Fitting a minibinder to the protease Prp

How can a small helical protein hold on to a surface that mixes greasy, polar and charged groups? That was the problem posed by Prp, the ribosomal-processing cysteine protease of Bacillota, where the site comprised a largely polar helix, a strand bearing hydrophobic side chains, and charged loops. Every structure and binding outcome here was computed, not measured.

The target sequence was: MITVTKTPGKLTVSGHAGYAERGKDIVCEAVTSQVQTLTASIGQLAHDKPVFSLSSGFYELSLEELGDKSLFLVSAFMVGMRLLQDGYPEHVKVI

The starting binder, 86 residues long, was: SKRDELKKKVQARKEELVKNHGEKGDLKGFLSFVEGVIEEVDASDEDLEKLVNALDKFVEADFNDDPEAEKKAAKEYQDAFLKVFN

This is the structural model for those sequences.
Amino acid sequence: MITVTKTPGKLTVSGHAGYAERGKDIVCEAVTSQVQTLTASIGQLAHDKPVFSLSSGFYELSLEELGDKSLFLVSAFMVGMRLLQDGYPEHVKVI
Amino acid sequence: SKRDELKKKVQARKEELVKNHGEKGDLKGFLSFVEGVIEEVDASDEDLEKLVNALDKFVEADFNDDPEAEKKAAKEYQDAFLKVFN
């Protein structure tokens, strides 16, 4: 299961899909792509410098120094994650 | 062209992943994203090459179950990512 958590200071995406099911692989691919798109868009569209870290099954973005455009992009990302939770409730949980 | 070479390298890793390592959706997500970056993002060939090479090391570390190599490659990827997008 992939867990998406947002606090005032950080966005965290954690969990590992593994090889258990084809549907899990598709969801993990979508989440990873959207995380990368968010991070790139903060730089290219909002012109903020994203402070983030990643490893296998883990992504964290600092929200502390992001401007309004970047926070709007984070809100758009959260819409995408809630849509994935609706479509794949056994694989994605937004907390 | 350099971009064509980098795109083919990423595509070859995607094929290897599916054929030999099962469906690793997170790795496929990284590879598909970078494939799109090569196609669409205005960055130097040097910066794109660093990004692709770091991704390749990250994928290889995963294939080998090498967490220390994975951490090193992830850091290289983060640094190259910032060069491309900032």

Each round built on the best design so far. We began with G29P, at a glycine in the binder's second helix that grazed target Glu29 and Thr32. The variant's predicted affinity decreased sharply, and no reliable bound pose emerged. Proline probably distorted the helix or crowded this close approach.

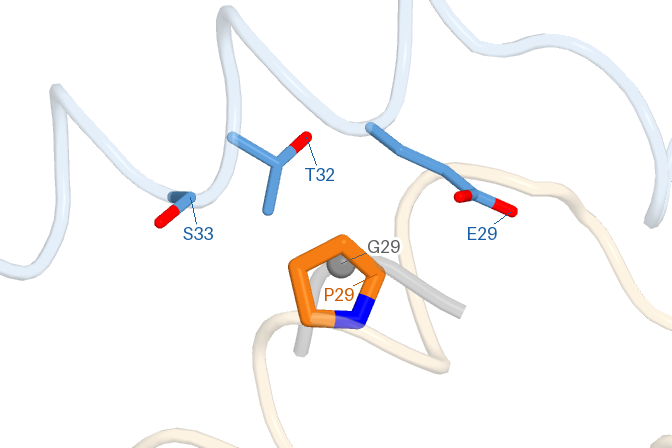
G29P, with the old residue gray, the new one orange, and target Glu29, Thr32 and Ser33 blue. Throughout, dashed lines are the polar contacts of just the one model drawn; some don't hold up in repeat predictions, and the text doesn't count them.

Next, F85I replaced a ring in the binder's fourth helix that rested against target Ala40 and Gln44. The variant showed poorer predicted binding and could not be placed with confidence. Isoleucine, branched near the backbone, may have been a poor substitute for a flat aromatic face.

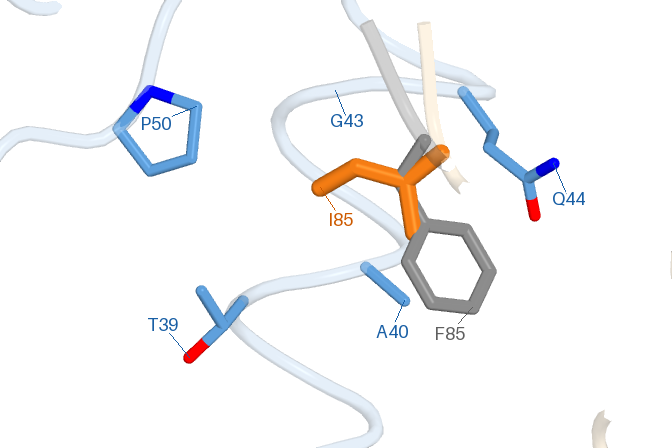
F85I beside target Ala40, Gly43 and Gln44.

G29Y returned to the binder glycine skimming target Glu29 and Thr32. Carrying it, the binder was predicted to bind far worse than the best design so far, with no dependable pose. Tyrosine lacks proline's backbone constraint, so lack of room became the likelier shared explanation.

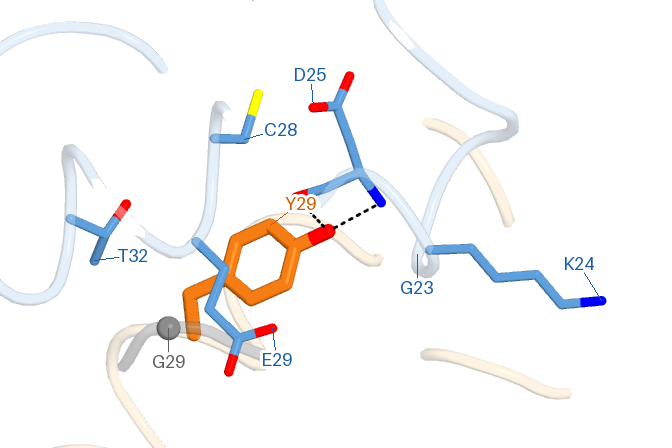
G29Y with target Asp25, Cys28, Glu29 and Thr32.

Round four combined H21L+F30N+F85M. Binder His21 had no lasting contact, Phe30 lay against target Thr32, Gln36 and Leu54, and Phe85 covered target Ala40 and Gln44. Together they severely compromised predicted affinity and left the pose uncertain. Losing two aromatic rings was a plausible cause, although no substitution was isolated.

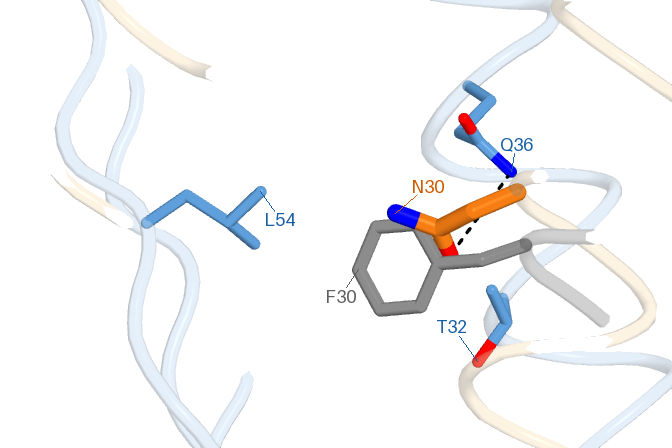
F30N with target Thr32, Gln36 and Leu54.

G25S altered a binder glycine whose backbone hydrogen-bonded to that of target Glu29. The calculation suggested poorer binding and gave no convincing complex. Where two backbones met so closely, even serine may have been too large.

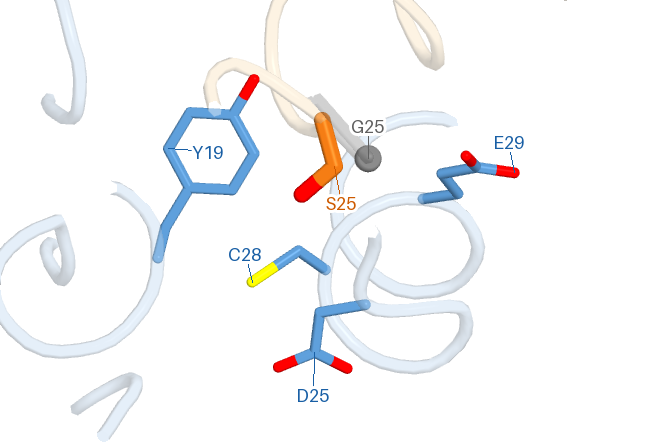
G25S near target Tyr19, Asp25, Cys28 and Glu29.

K28M changed a lysine in the binder's second helix that leaned on target Glu29. Predicted affinity increased, and the substitution was carried forward. Methionine kept that contact, suggesting that packing mattered more here than positive charge. Binder Asn86 lost contact with target Lys49, while binder Glu23 parted from target Asp25, perhaps easing repulsion between the two acids.

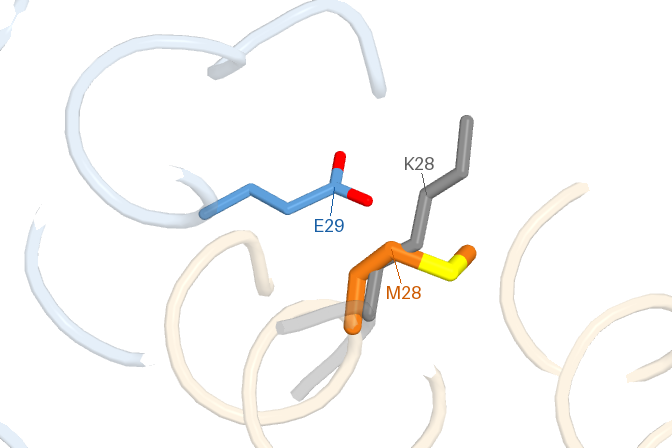
K28M beside target Glu29.

F81L replaced a ring in the binder's fourth helix, nestled among target Thr39, Ala40 and Phe52. The variant showed much poorer predicted binding, without a trustworthy pose. Leucine probably could not bridge the target's helix and strand as the ring had.

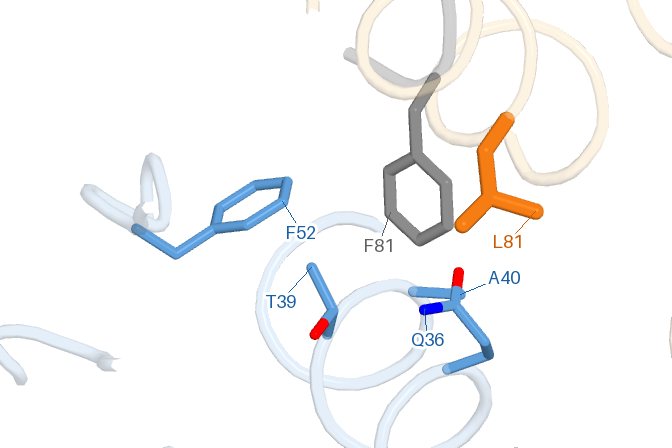
F81L among target Gln36, Thr39, Ala40 and Phe52.

Then came S32W+F33M+Y77H. Binder Ser32 hydrogen-bonded to target Glu29, while binder Phe33 and Tyr77 both touched target Gln36, the tyrosine adding a hydrogen bond. With these substitutions, the binder was expected to bind far worse, and its placement became uncertain. Tryptophan's bulk or disrupted packing around the glutamine could have been responsible.

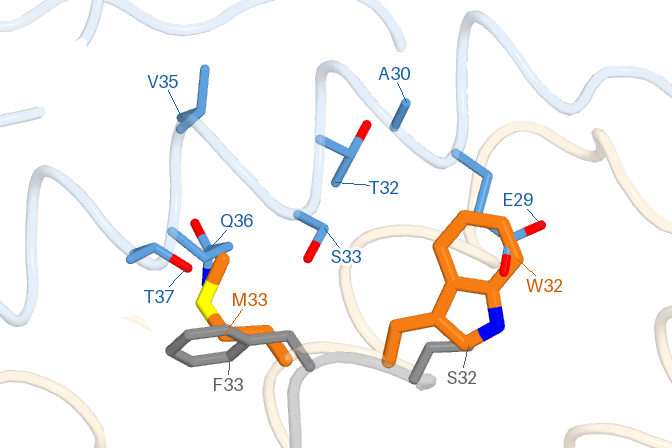
F33M and S32W, overlaid on the earlier pose, near target Glu29, Ser33 and Gln36.

G29D put an acid at the binder glycine lying just within reach of target Glu29, Thr32 and Ser33. It badly compromised predicted affinity, and no credible pose was found. Repulsion from the target's glutamate may have contributed, but three very different replacements faring alike pointed to a shortage of space.

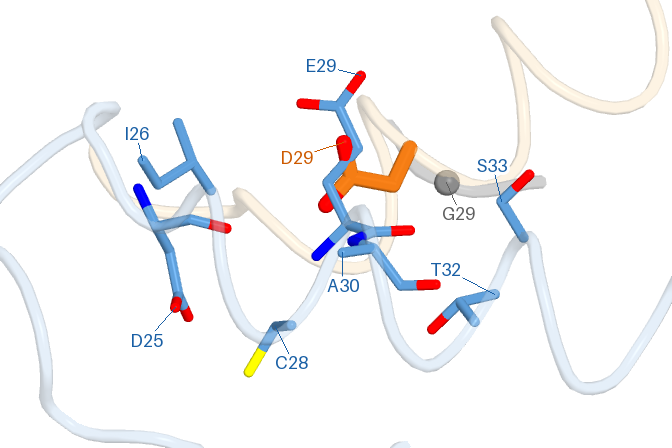
G29D, overlaid on the earlier pose, near target Glu29, Thr32 and Ser33.

G22P changed a binder loop glycine that brushed target Arg22 and Gly23. Modelling suggested better binding, and it joined K28M in the best design so far. Proline settled against target Gly23, although binder Asp26 lost hydrogen bonds to target Ser56 and the Gly57 backbone. A stiffer loop with closer packing plausibly outweighed that loss.

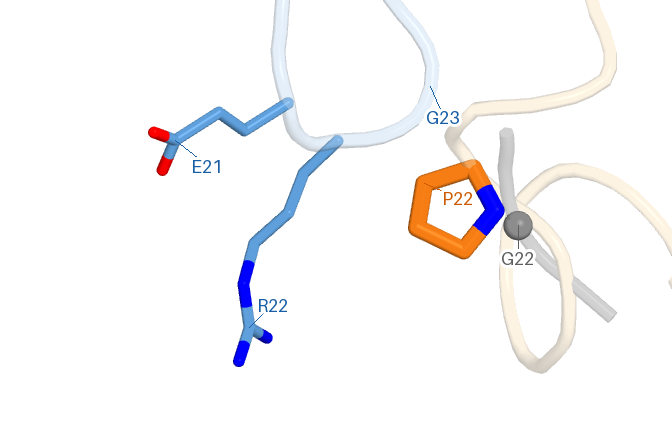
G22P alongside target Glu21, Arg22 and Gly23.

G36A added a methyl group in the binder's second helix, at a position without persistent target contact. Predicted affinity decreased. Alanine made no regular contact either, so the contacts did not explain the result.

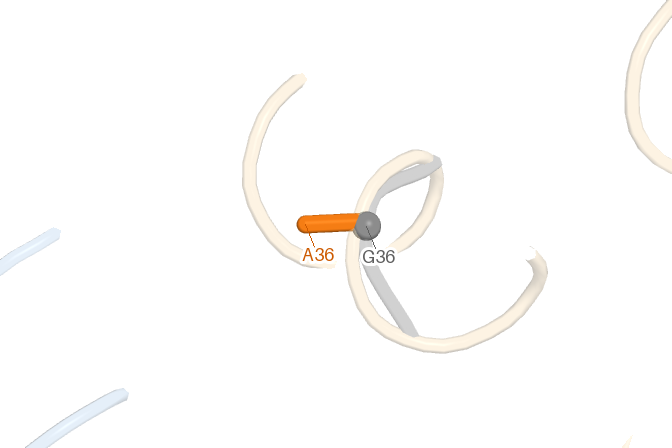
G36A, with no target residue close enough to draw.

E15D shortened an acid in the binder's first helix that did not engage the target. The variant showed essentially unchanged predicted binding and was not kept. Aspartate also stayed off the interface, presumably making this a change of little consequence.

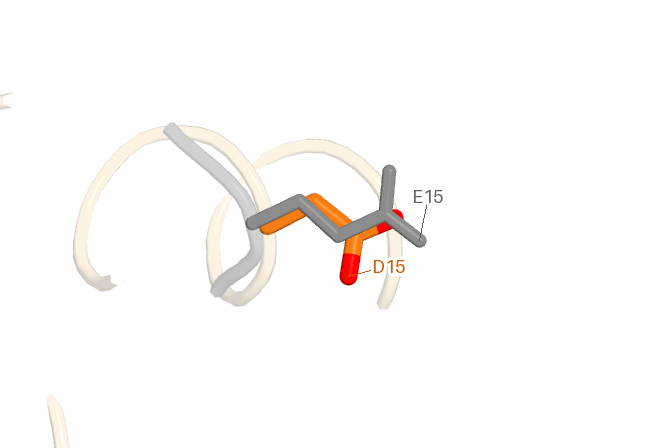
E15D, with no target residue nearby.

L82D replaced a leucine in the binder's fourth helix that sat against target Lys49, Pro50 and Phe52. Carrying it, the binder was predicted to bind worse than the best design so far. Aspartate formed a salt bridge with that lysine, but the packing vanished, as did binder Asn86's hydrogen bond to the target's Asp48 backbone. The ion pair apparently did not repay those losses.

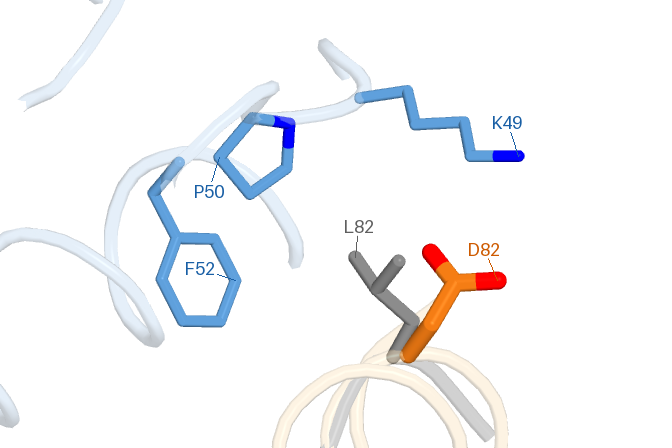
L82D with target Lys49, Pro50 and Phe52.

D62R reversed a charge in the binder's third helix, where aspartate only grazed target Ser56. The substitution greatly compromised predicted affinity. Arginine touched and hydrogen-bonded to that serine, and binder Phe81 gained contact with target Gln36. However, binder Glu70 and Gln78 lost hydrogen bonds to the target backbone at Ser56 and Phe52, respectively. Accommodating arginine may have shifted the fourth helix along the strand.

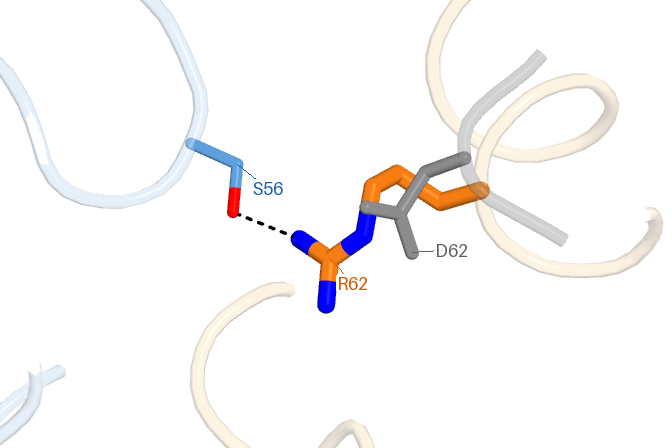
D62R beside target Ser56.

F85L revisited the binder phenylalanine that covered target Ala40 and Gln44 and hydrogen-bonded to the latter through its backbone. The calculation suggested far poorer binding. Leucine still touched both residues, but that bond disappeared. Binder Gln78 also lost its contact with target Ser53 and its bond to the Leu54 backbone, and binder Leu82 left target Lys49. The ring seemed to help seat the whole helix.

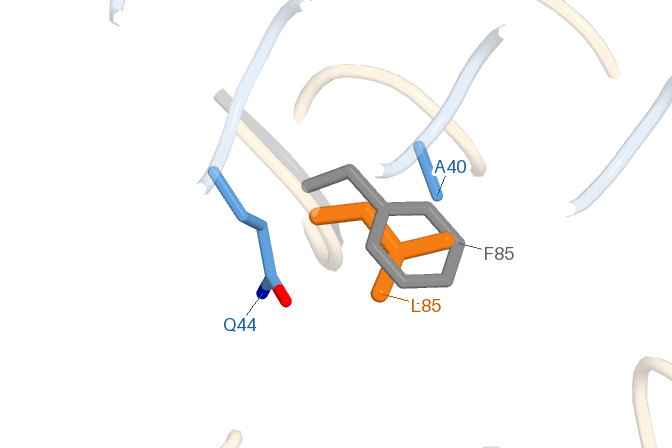
F85L against target Ala40 and Gln44.

In P22V+D62H+L82M, the binder's outgoing proline rested on target Gly23, the aspartate skimmed target Ser56, and the leucine met target Lys49, Pro50 and Phe52. Predicted affinity fell steeply. Valine lost the loop contact, histidine lay against the serine, and methionine kept leucine's partners. Binder Asp26 regained its hydrogen bond to target Ser56, while binder Asn86 lost its bond to target Asp48. Removing proline may have hurt, but the effects could not be separated.

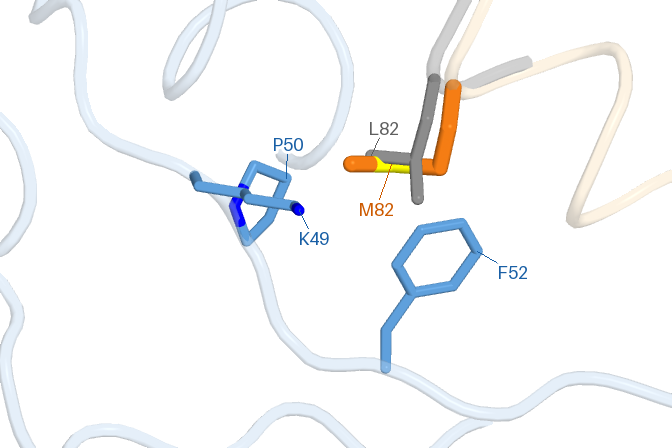
L82M with target Lys49, Pro50 and Phe52.

Round seventeen combined G36A+V37A+F58M. Binder Gly36 and Val37 had no lasting target contact, while Phe58, in the third helix, touched target Ser55. The variant showed better predicted binding, and all three substitutions were kept. None of the new residues contacted the target consistently, leaving the gain unexplained by contacts. Since G36A alone had scored worse, its partners may have made room for it by repacking the binder.

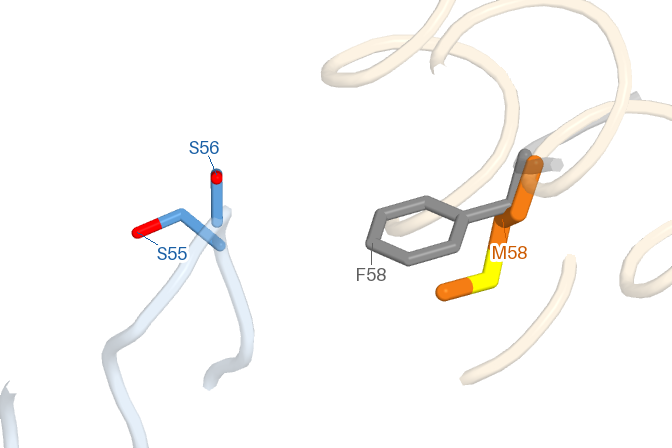
F58M near target Ser55 and Ser56.

The overall best design thus carried G22P+K28M+G36A+V37A+F58M. It had a confidently modelled interface and was predicted to bind far better than the start.

Its sequence was: SKRDELKKKVQARKEELVKNHPEKGDLMGFLSFVEAAIEEVDASDEDLEKLVNALDKMVEADFNDDPEAEKKAAKEYQDAFLKVFN

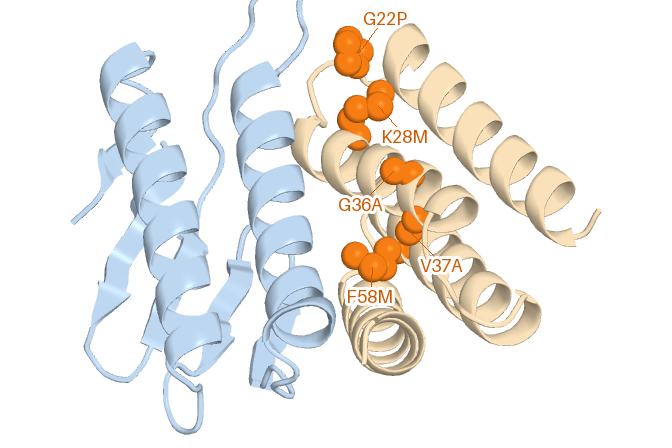
The final complex, with the target pale blue, the binder pale orange, and side chains differing from the start as orange spheres.

So what did this target want? The predictions favored an aromatic face on the binder, with Phe81 bridging target Thr39, Ala40 and Phe52, and Phe85 covering target Ala40 and Gln44. Binder Phe30, Phe33 and Tyr77 surrounded target Gln36, although they were changed only in combinations. Alongside them, binder position 82 suited a hydrophobic leucine, and binder Gln78 and Asn86 supplied hydrogen bonds to the target backbone. Near the target's Gly23 and Glu29, the predictions favored a binder with proline at 22, methionine at 28, and glycine at both 25 and 29.

They argued against adding side chains at those two glycines, swapping the rings at 81 and 85 for aliphatic groups, or gaining a polar contact at 62 or 82 at the expense of existing packing or hydrogen bonds to the target backbone.